Mutating a minibinder against SsrA-binding protein

The surface the binder covers is a largely hydrophobic stretch of strands, bordered by loops that carry acidic and aromatic side chains. It belongs to the SsrA-binding protein of an Elusimicrobiota bacterium. Nothing here is measured: all structures and outcomes are computed.

Target sequence: MEKKVVTQNKKVYHNFEIIETYEAGIVLKGSEVKSIREGKIDIKDAFCLVKKNELWLINAKIAPYEKSTHVKLPIDRDRKLLLHKKEINRIIGKMSQKGFVIKPTKVYFNERGFAKVEIALCKYKKLYDRKEEIKLRELERELHRIKKGLYR

Starting binder, a 72-residue minibinder: EVDLKTLIQYLNSLGLKKFEKKGDEVEVEFEFLGKEYTIKFNAKGKSFSKIFAKAANEIDKVVISIIKKLEQ

Modelled complex:
Amino acid sequence: MEKKVVTQNKKVYHNFEIIETYEAGIVLKGSEVKSIREGKIDIKDAFCLVKKNELWLINAKIAPYEKSTHVKLPIDRDRKLLLHKKEINRIIGKMSQKGFVIKPTKVYFNERGFAKVEIALCKYKKLYDRKEEIKLRELERELHRIKKGLYR
Amino acid sequence: EVDLKTLIQYLNSLGLKKFEKKGDEVEVEFEFLGKEYTIKFNAKGKSFSKIFAKAANEIDKVVISIIKKLEQ
């Protein structure tokens, strides 16, 4: 069975320094698997958290499966990720350092037909060198005006 | 599932300084690169956990915007 990529968040590679990536399984309901096969998953605003030595996928949006007769699931429910214990321990160890975040980068079905997510342990890219200090000051004034314009 | 303590700790790691909700409007203050920023967004119909998750995403959007401007 051929590997099939369903969706990607390419902006993670542009906006973050990728330290490591991992393949994780996703704990899903059957209707959610069907929706993902139809491409009805959005990870643009998703991220991952560590809780009690487990990894959770937050704010991944999976549309309801239209042919389901069951109670519909919240589209953005929290979903447990499946990784090897060694991988979870490595992530926990690195997350003890400040400035690390975990972002999903793509969702796919592997060669065996199981839904997987690639997650990235990453940091915001370093902005700072001597040339960028002046631009940052100018940008802060511009963003301040933009935020005032959005507030009503 | 994921509790508010975990979400607050995540927001603190992003530089959170203030979180305030008045009705449906949420105001967030955070620090990035030694400067403070204020974000406001509508939280209509969202649970507290989803409001905190949205706050994390709004902070990301501002930070990414800052980064993109510096790359120009």
């Amino acid at each position: 069975m051929e590997k099939k990529v369903v969706t990607q968040n390419k902006k993670v590679y542009h906006n973050f320094e990728i330290i490591e990536t991992y393949e994780a399984g996703i704990v899903l309901k059957g209707s959610e698997v069907k929706s993902i096969r139809e491409g009805k998953i959005d990870i643009k605003d998703a991220f991952c958290l560590v809780k009690k030595n487990e990894l959770w996928l937050i704010n991944a949006k999976i549309a309801p499966y239209e042919k389901s007769t069951h109670v519909k699931l919240p589209i953005d429910r929290d979903r447990k990720l499946l990784l090897h214990k060694k991988e979870i321990n490595r992530i926990i160890g690195k997350m003890s350092q400040k400035g690390f975040v975990i972002k999903p980068t793509k969702v796919y079905f592997n060669e065996r037909g199981f839904a997987k997510v690639e997650i990235a342990l990453c940091k915001y890219k370093k902005l700072y060198d001597r040339k960028e200090e002046i631009k940052l000051r100018e940008l802060e004034r511009e963003l301040h005006r933009i935020k005032k314009g959005l507030y009503r | 599932e994921v509790d508010l303590k975990t979400l607050i700790q995540y927001l603190n790691s992003l530089g959170l300084k203030k979180f305030e909700k008045k009705g449906d409007e949420v105001e967030v203050e955070f620090e990035f690169l030694g400067k403070e920023y204020t974000i406001k967004f509508n939280a209509k119909g969202k649970s507290f956990s989803k409001i905190f998750a949205k706050a994390a995403n709004e902070i990301d959007k501002v930070v990414i915007s800052i980064i993109k401007k510096l790359e120009q």

At the start, the binder's N-terminus and first helix lie over target Phe47, Leu49, Trp56, Ile58 and Val101. Its second helix runs from target Asp76 and Asp78, past Asp45, to Tyr124, Asn15 and the target's C-terminal stretch. Each step mutates the running best, which is initially this design.

Step 1. With Glu1 to Leu, predicted binding holds about steady. The binder's first residue keeps its backbone hydrogen bond to target Lys51, which needs no particular side chain, and still rests on Trp56. Leucine adds a contact with target Asp78, while binder Val2 loses both its packing and its backbone hydrogen bond there. The gain and loss may offset each other. Glu1 stays.

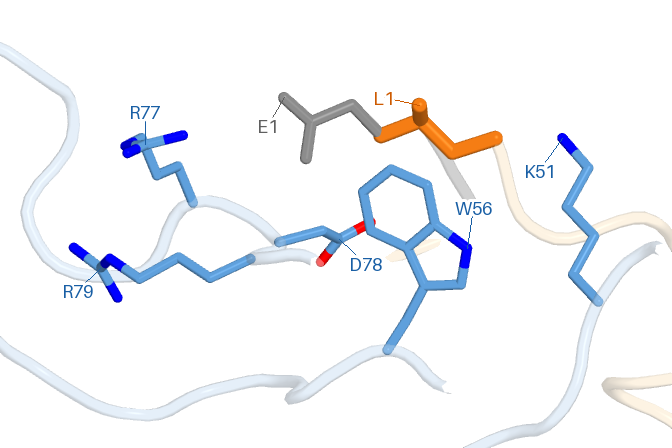
Glu1 to Leu near target Lys51, Trp56 and Asp78, with the old side chain in gray, the new one in orange and target residues in blue. These views use one predicted model apiece and draw its polar contacts as dashes; the text follows the consensus of the predictions, so the two can differ.

Step 2. Asp60 to Glu is evaluated for its effect on binding, and the computed call is favorable. In the binder's second helix, aspartate forms a salt bridge with target Lys103 and both packs against and hydrogen bonds to Tyr124. Glutamate, one methylene longer, gives up the hydrogen bond, keeps the rest and reaches target Phe16. That added nonpolar contact plausibly accounts for the gain, which comes even though binder Glu1 leaves target Trp56 and binder Lys50 loses its salt bridge to Asp76. Glu60 is carried forward.

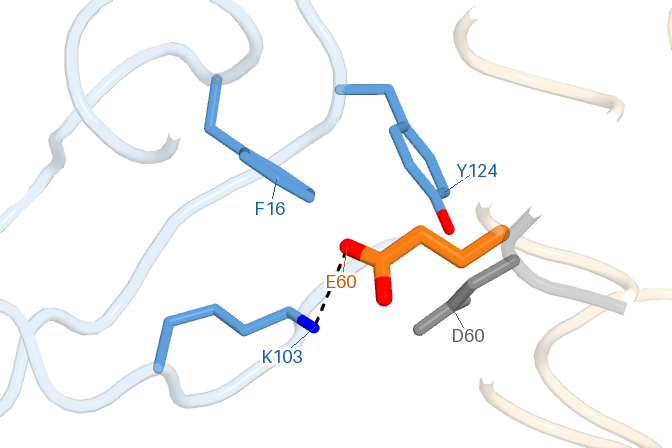
Asp60 to Glu with target Phe16, Lys103 and Tyr124.

Step 3. Relative to the running best, Gln72 to Asp makes the modelled interaction neither clearly stronger nor weaker. The binder's C-terminal glutamine only grazes target Lys135, and aspartate finds no lasting partner. The pose moves, but there seems to be little at this position to lose. Gln72 stays.

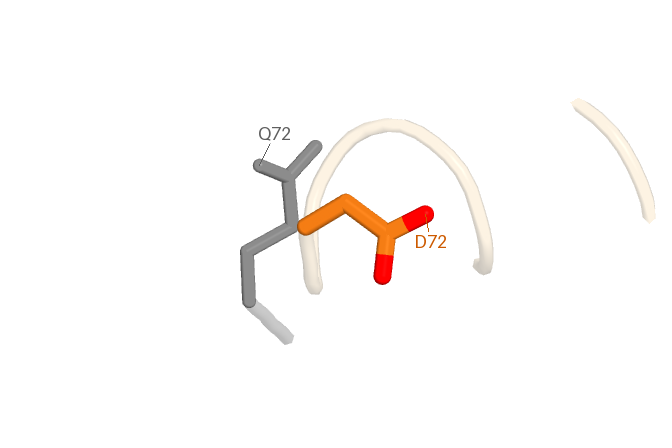
Gln72 to Asp, with no target residue close enough to be drawn.

Step 4. The Ile39 to Trp variant shows far poorer predicted binding. Ile39 sits in the binder's third strand and has no regular contact with the target, yet with tryptophan the complex cannot be placed reliably. Interface contacts do not explain this; the large indole may disturb the binder's own packing. The mutation is dropped.

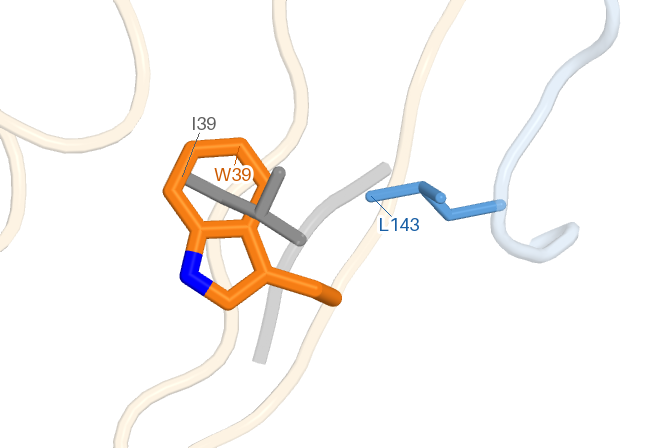
Ile39 to Trp, laid onto the earlier design's pose, with target Leu143.

Step 5. Leu70 to Ile yields a binder predicted to be about equivalent to the running best. Near the end of the second helix, leucine lies against target Lys135, Leu136 and Leu139. The β-branched isoleucine holds none of these, and binder Leu33 also loses target Tyr128. Since the losses make so little difference, these outlying contacts probably contribute little. Leu70 stays.

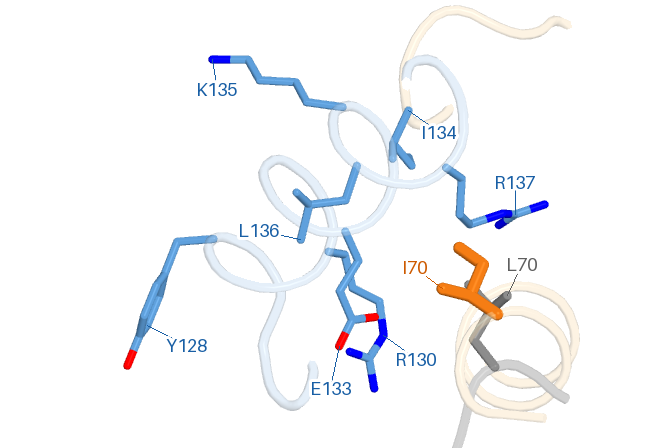
Leu70 to Ile beside the target stretch that includes Tyr128, Lys135 and Leu136.

Step 6. With Gln9 to Glu, predicted binding improves. Neither side chain at this first-helix position makes a persistent target contact, and the only interface change is the loss of the backbone hydrogen bond from binder Glu1 to target Lys51. The contacts therefore offer no explanation. An extra negative charge might suit this lysine-rich target at long range, but that is conjecture. Glu9 joins the running best.

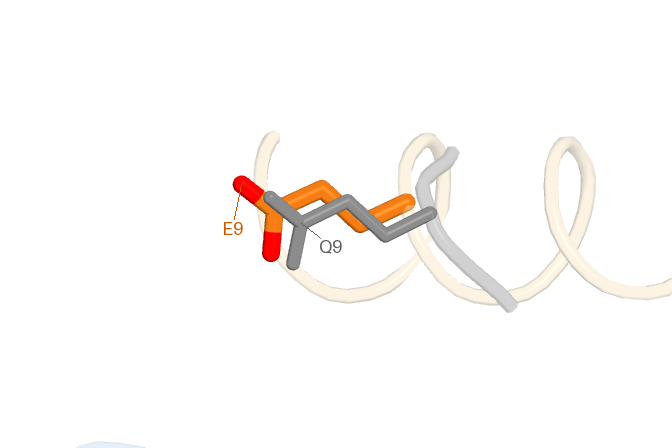
Gln9 to Glu, with no target residue near enough to be shown.

Step 7. Glu60 to Arg and Val63 to Ala are evaluated together, and the computed call is strongly unfavorable. Binder Glu60 pairs with target Lys103 and lies against Phe16 and Tyr124, while Val63 also rests on Tyr124. The variant has no dependable pose. Arginine would put a positive charge beside Lys103, and alanine would offer the tyrosine less surface, but this step cannot separate the two effects. The pair is dropped.

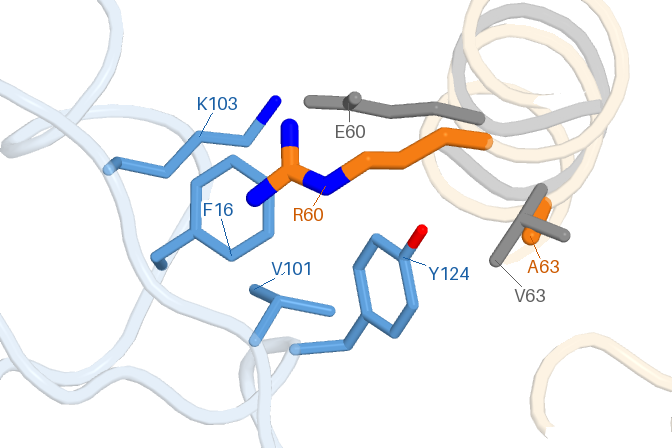
Glu60 to Arg and Val63 to Ala, laid onto the earlier pose, with target Phe16, Val101, Lys103 and Tyr124.

Step 8. Relative to the running best, Phe52 to Leu with Val63 to Ala makes the modelled interaction stronger. Position 52, in the second helix, stays clear of the target either way. Ala63 still touches target Tyr124, binder Phe32 now joins it there, and binder Leu70 gains target Leu127. Smaller side chains may let the binder settle closer around the tyrosine, though neither mutation can be credited alone. Alanine is tolerated here, which points to arginine as the likelier problem in step 7. Leu52 and Ala63 are both kept.

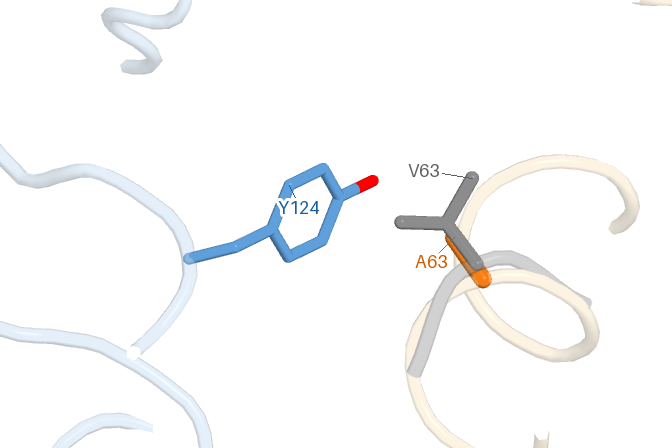
Val63 to Ala with target Tyr124.

Step 9. The Asn57 to Gln variant shows poorer predicted binding. Both amides, projecting from the second helix, touch target Asp45 and hydrogen bond to its backbone, but with glutamine the binder sits differently. The longer side chain may be able to keep that bond only by displacing the helix, so the same contacts need not mean an equally good fit. Asn57 stays.

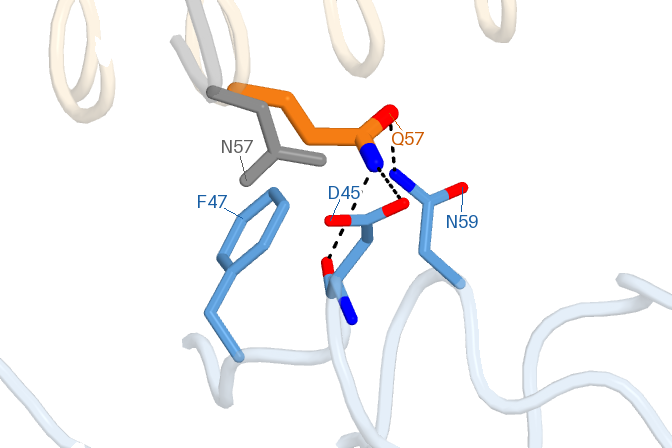
Asn57 to Gln with target Asp45, Phe47 and Asn59.

Step 10. Glu71 to Phe yields a binder whose predicted affinity is about that of the running best. Glutamate, at the end of the second helix, has no fixed partner. The phenyl ring lies against target Lys126 and Asp129, while binder Leu70 loses Leu127. A contact with charged residues, bought at the cost of a hydrophobic one, apparently brings no net benefit. Glu71 stays.

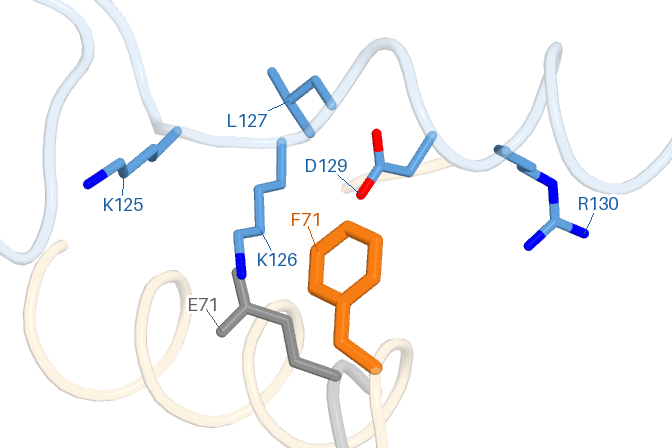
Glu71 to Phe near target Lys126, Leu127 and Asp129.

Step 11. With Glu60 to His, Lys68 to Glu and Leu70 to Glu, predicted binding weakens sharply. His60 hydrogen bonds to target Tyr124 but lacks glutamate's packing on that ring and on Phe16, and its salt bridge to Lys103. Glu68 merely brushes target Asn15, to which lysine donates a hydrogen bond, and Glu70 lets go of Leu127. The pose shifts, bringing binder Ala56 onto target Phe47 and breaking the bond from binder Asn57 to the Asp45 backbone. With so much changing along the second helix, no single cause stands out. All three mutations are dropped.

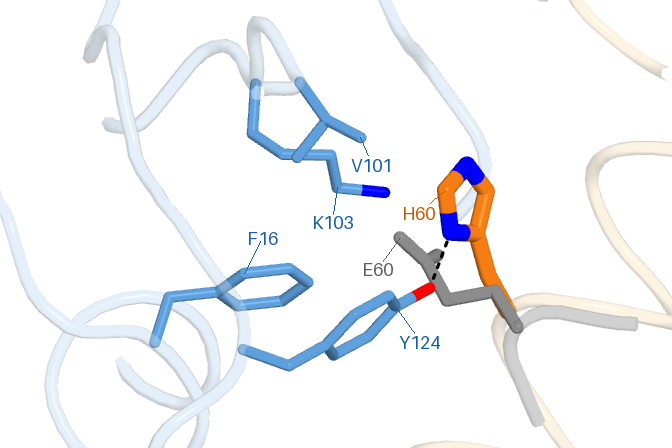
Glu60 to His with target Phe16, Val101, Lys103 and Tyr124.

Step 12. Ala53 to Phe and Asn57 to Lys are evaluated together, and the computed call is strongly unfavorable. These binder positions are one helical turn apart: the Ala53 methyl sits on target Phe47, and Asn57 bonds to the Asp45 backbone. No reliable pose emerges for the variant. A phenyl ring may not fit where the methyl does, and lysine may be too long for the backbone bond, in line with step 9. Either could be responsible, and neither is kept.

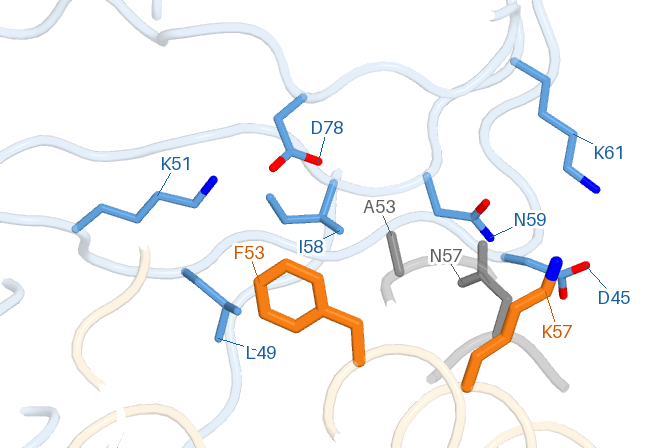
Asn57 to Lys and Ala53 to Phe near target Asp45, Leu49, Ile58 and Asn59.

Step 13. Relative to the running best, Ile8 to Gln, Glu36 to Lys and Glu60 to Ile together make the modelled interaction stronger. Position 8 in the first helix and position 36 in the third strand have no sustained target contact before or after. Ile60 packs against target Phe16 but gives up the Lys103 salt bridge and the Tyr124 contact, and binder Asn57 loses its packing on Asp45. The salt bridge is thus dispensable in this combination. A hydrophobic side chain against Phe16 would fit with step 2, although the other two mutations may contribute. All three are carried forward.

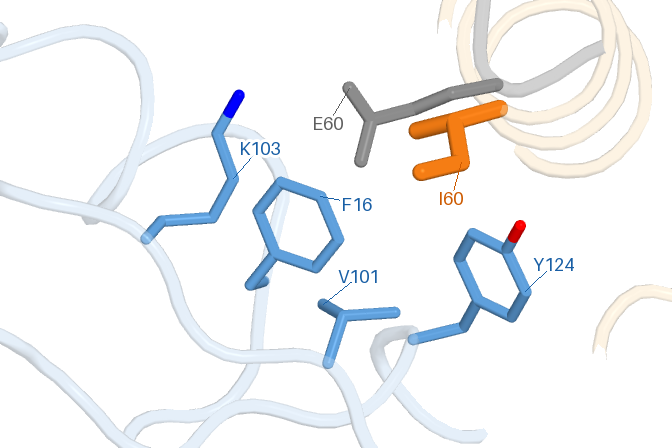
Glu60 to Ile with target Phe16, Val101, Lys103 and Tyr124.

Step 14. The variant with Asp3 to Thr, Lys50 to Arg and Ala53 to Ser shows much poorer predicted binding. Binder Asp3, in the N-terminal loop, only skims target Lys51. Lys50 is far more engaged, hydrogen bonding to target Asn59 and the Asp76 backbone and forming a salt bridge with Asp78. The variant cannot be positioned with confidence. Arginine keeps the charge, but its broad guanidinium may not fit that arrangement, and serine would bring a hydroxyl up against target Phe47. The cause is not isolated, and the set is dropped.

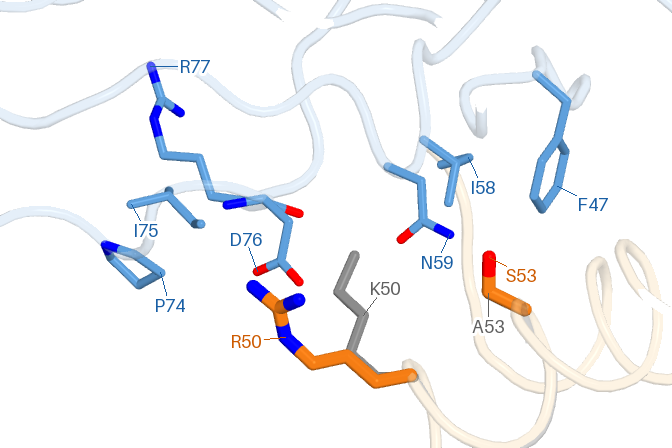
Lys50 to Arg and Ala53 to Ser, laid onto the earlier pose, near target Phe47, Asn59 and Asp76.

Step 15. Tyr10 to Leu yields a binder predicted to be far looser. From the first helix, tyrosine spans target Phe47, Leu49 and Val101; with leucine, no trustworthy pose remains. Hydrophobicity alone seems insufficient, and the patch probably needs the reach and flat face of the ring. Tyr10 stays.

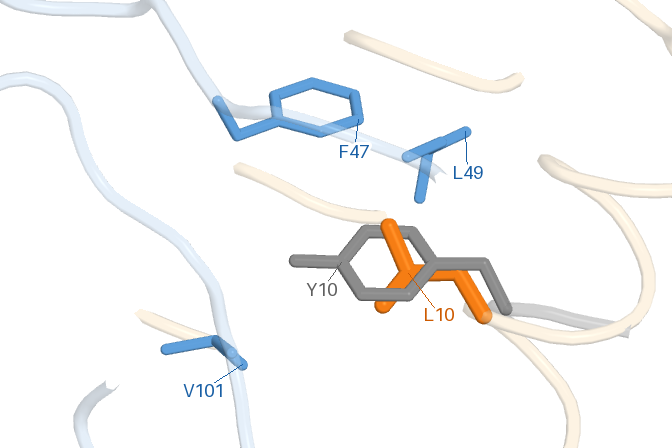
Tyr10 to Leu, laid onto the earlier pose, with target Phe47, Leu49 and Val101.

Step 16. With Glu1 to His and Ala63 to Phe, predicted binding weakens greatly. In the running best, binder Glu1 again bonds to target Lys51 through its backbone, and Ala63 lies against Tyr124. The variant finds no convincing placement. Position 1 accepts leucine in step 1, so crowding between Phe63 and the tyrosine is the likelier cause, though histidine is not tested alone. Both mutations are dropped.

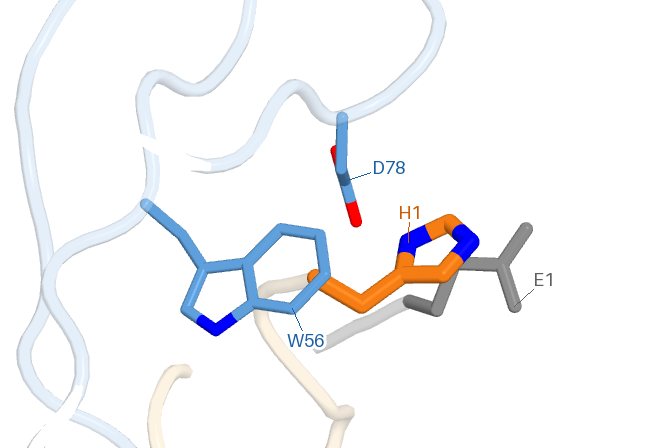
Glu1 to His, laid onto the earlier pose, with target Trp56 and Asp78.

Step 17. Glu71 to Lys is evaluated, and the computed call is strongly unfavorable. Binder Glu71 has no stable target contact, yet the lysine variant lacks a reliable pose, so lost contacts cannot account for the result. Repulsion from nearby target Lys125 and Lys126 is possible, and would be consistent with uncharged phenylalanine being tolerated in step 10. Glu71 stays.

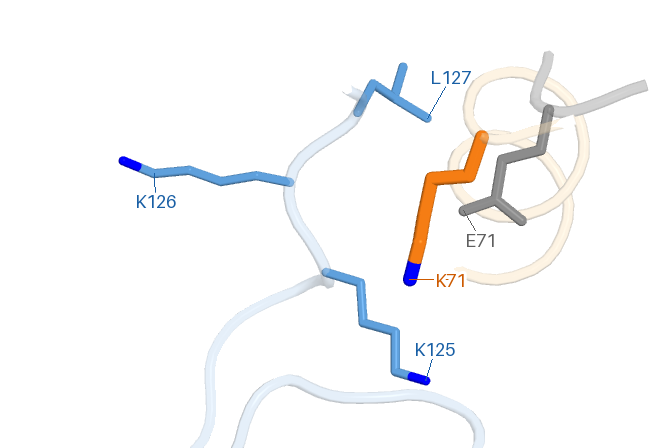
Glu71 to Lys, laid onto the earlier pose, with target Lys125, Lys126 and Leu127.

Step 18. Relative to the running best, Leu14 to Phe with Ile64 to Leu makes the modelled interaction much weaker. Binder Leu14, in the first helix, lightly touches target Val101 and Tyr124, while Ile64, in the second, fits against Asn15, Phe16 and Tyr124. The pair leaves the pose unresolved. Phenylalanine may be too bulky, or leucine's different branching may spoil the fit at 64. Neither is kept.

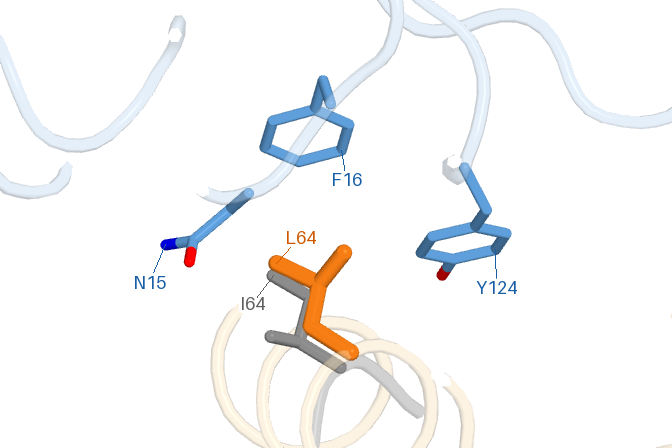
Ile64 to Leu, laid onto the earlier pose, with target Asn15, Phe16 and Tyr124.

The best design overall comes from step 13 and carries Ile8 to Gln, Gln9 to Glu, Glu36 to Lys, Phe52 to Leu, Asp60 to Ile and Val63 to Ala. It is predicted to bind far better than the starting design, and its interface is modelled with confidence.

Final binder: EVDLKTLQEYLNSLGLKKFEKKGDEVEVEFEFLGKKYTIKFNAKGKSFSKILAKAANEIIKVAISIIKKLEQ

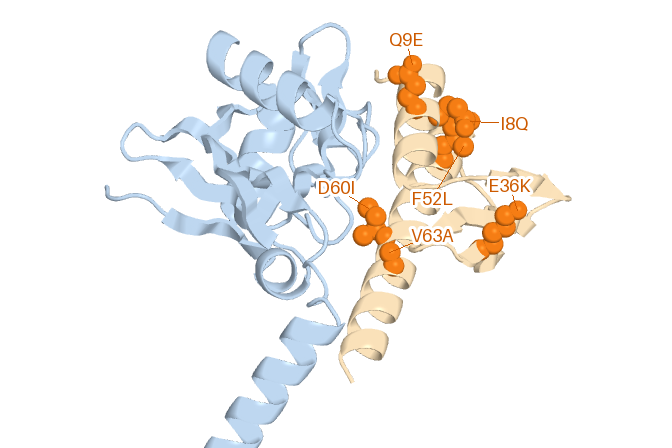
The whole final complex, with the target in pale blue, the binder in pale orange and the side chains that differ from the start as orange spheres.

Against this target, the predictions favor close-fitting nonpolar side chains in two areas. On the strand face, binder Tyr10 covers target Phe47, Leu49 and Val101, and is best left aromatic. It is supported by binder Val2 on Trp56 and Ile58, Thr6 and Leu7 on Leu49, and the small Ala53 on Phe47. In the second area, binder Ile60 and Ile64 meet target Phe16, while Phe32, Ala63, Ile64 and Ile67 surround Tyr124, and Leu33 and Ile67 cover Leu127.

The favored polar contacts are lysine at binder position 50 for target Asn59, Asp76 and Asp78, the short amide of Asn57 for the Asp45 backbone, and Lys68 for Asn15. Glutamate at binder position 9 also helps in the models, without a direct contact.

The predictions argue against tryptophan at binder position 39, leucine at 10, a longer amide at 57 and a positive charge at 71. Bulk at 14, 53 or 63, arginine at 50 or 60, and acidic residues at 68 and 70 are also suspect, though each appears only alongside other mutations. The single changes tried at the binder's terminal residues make little predicted difference.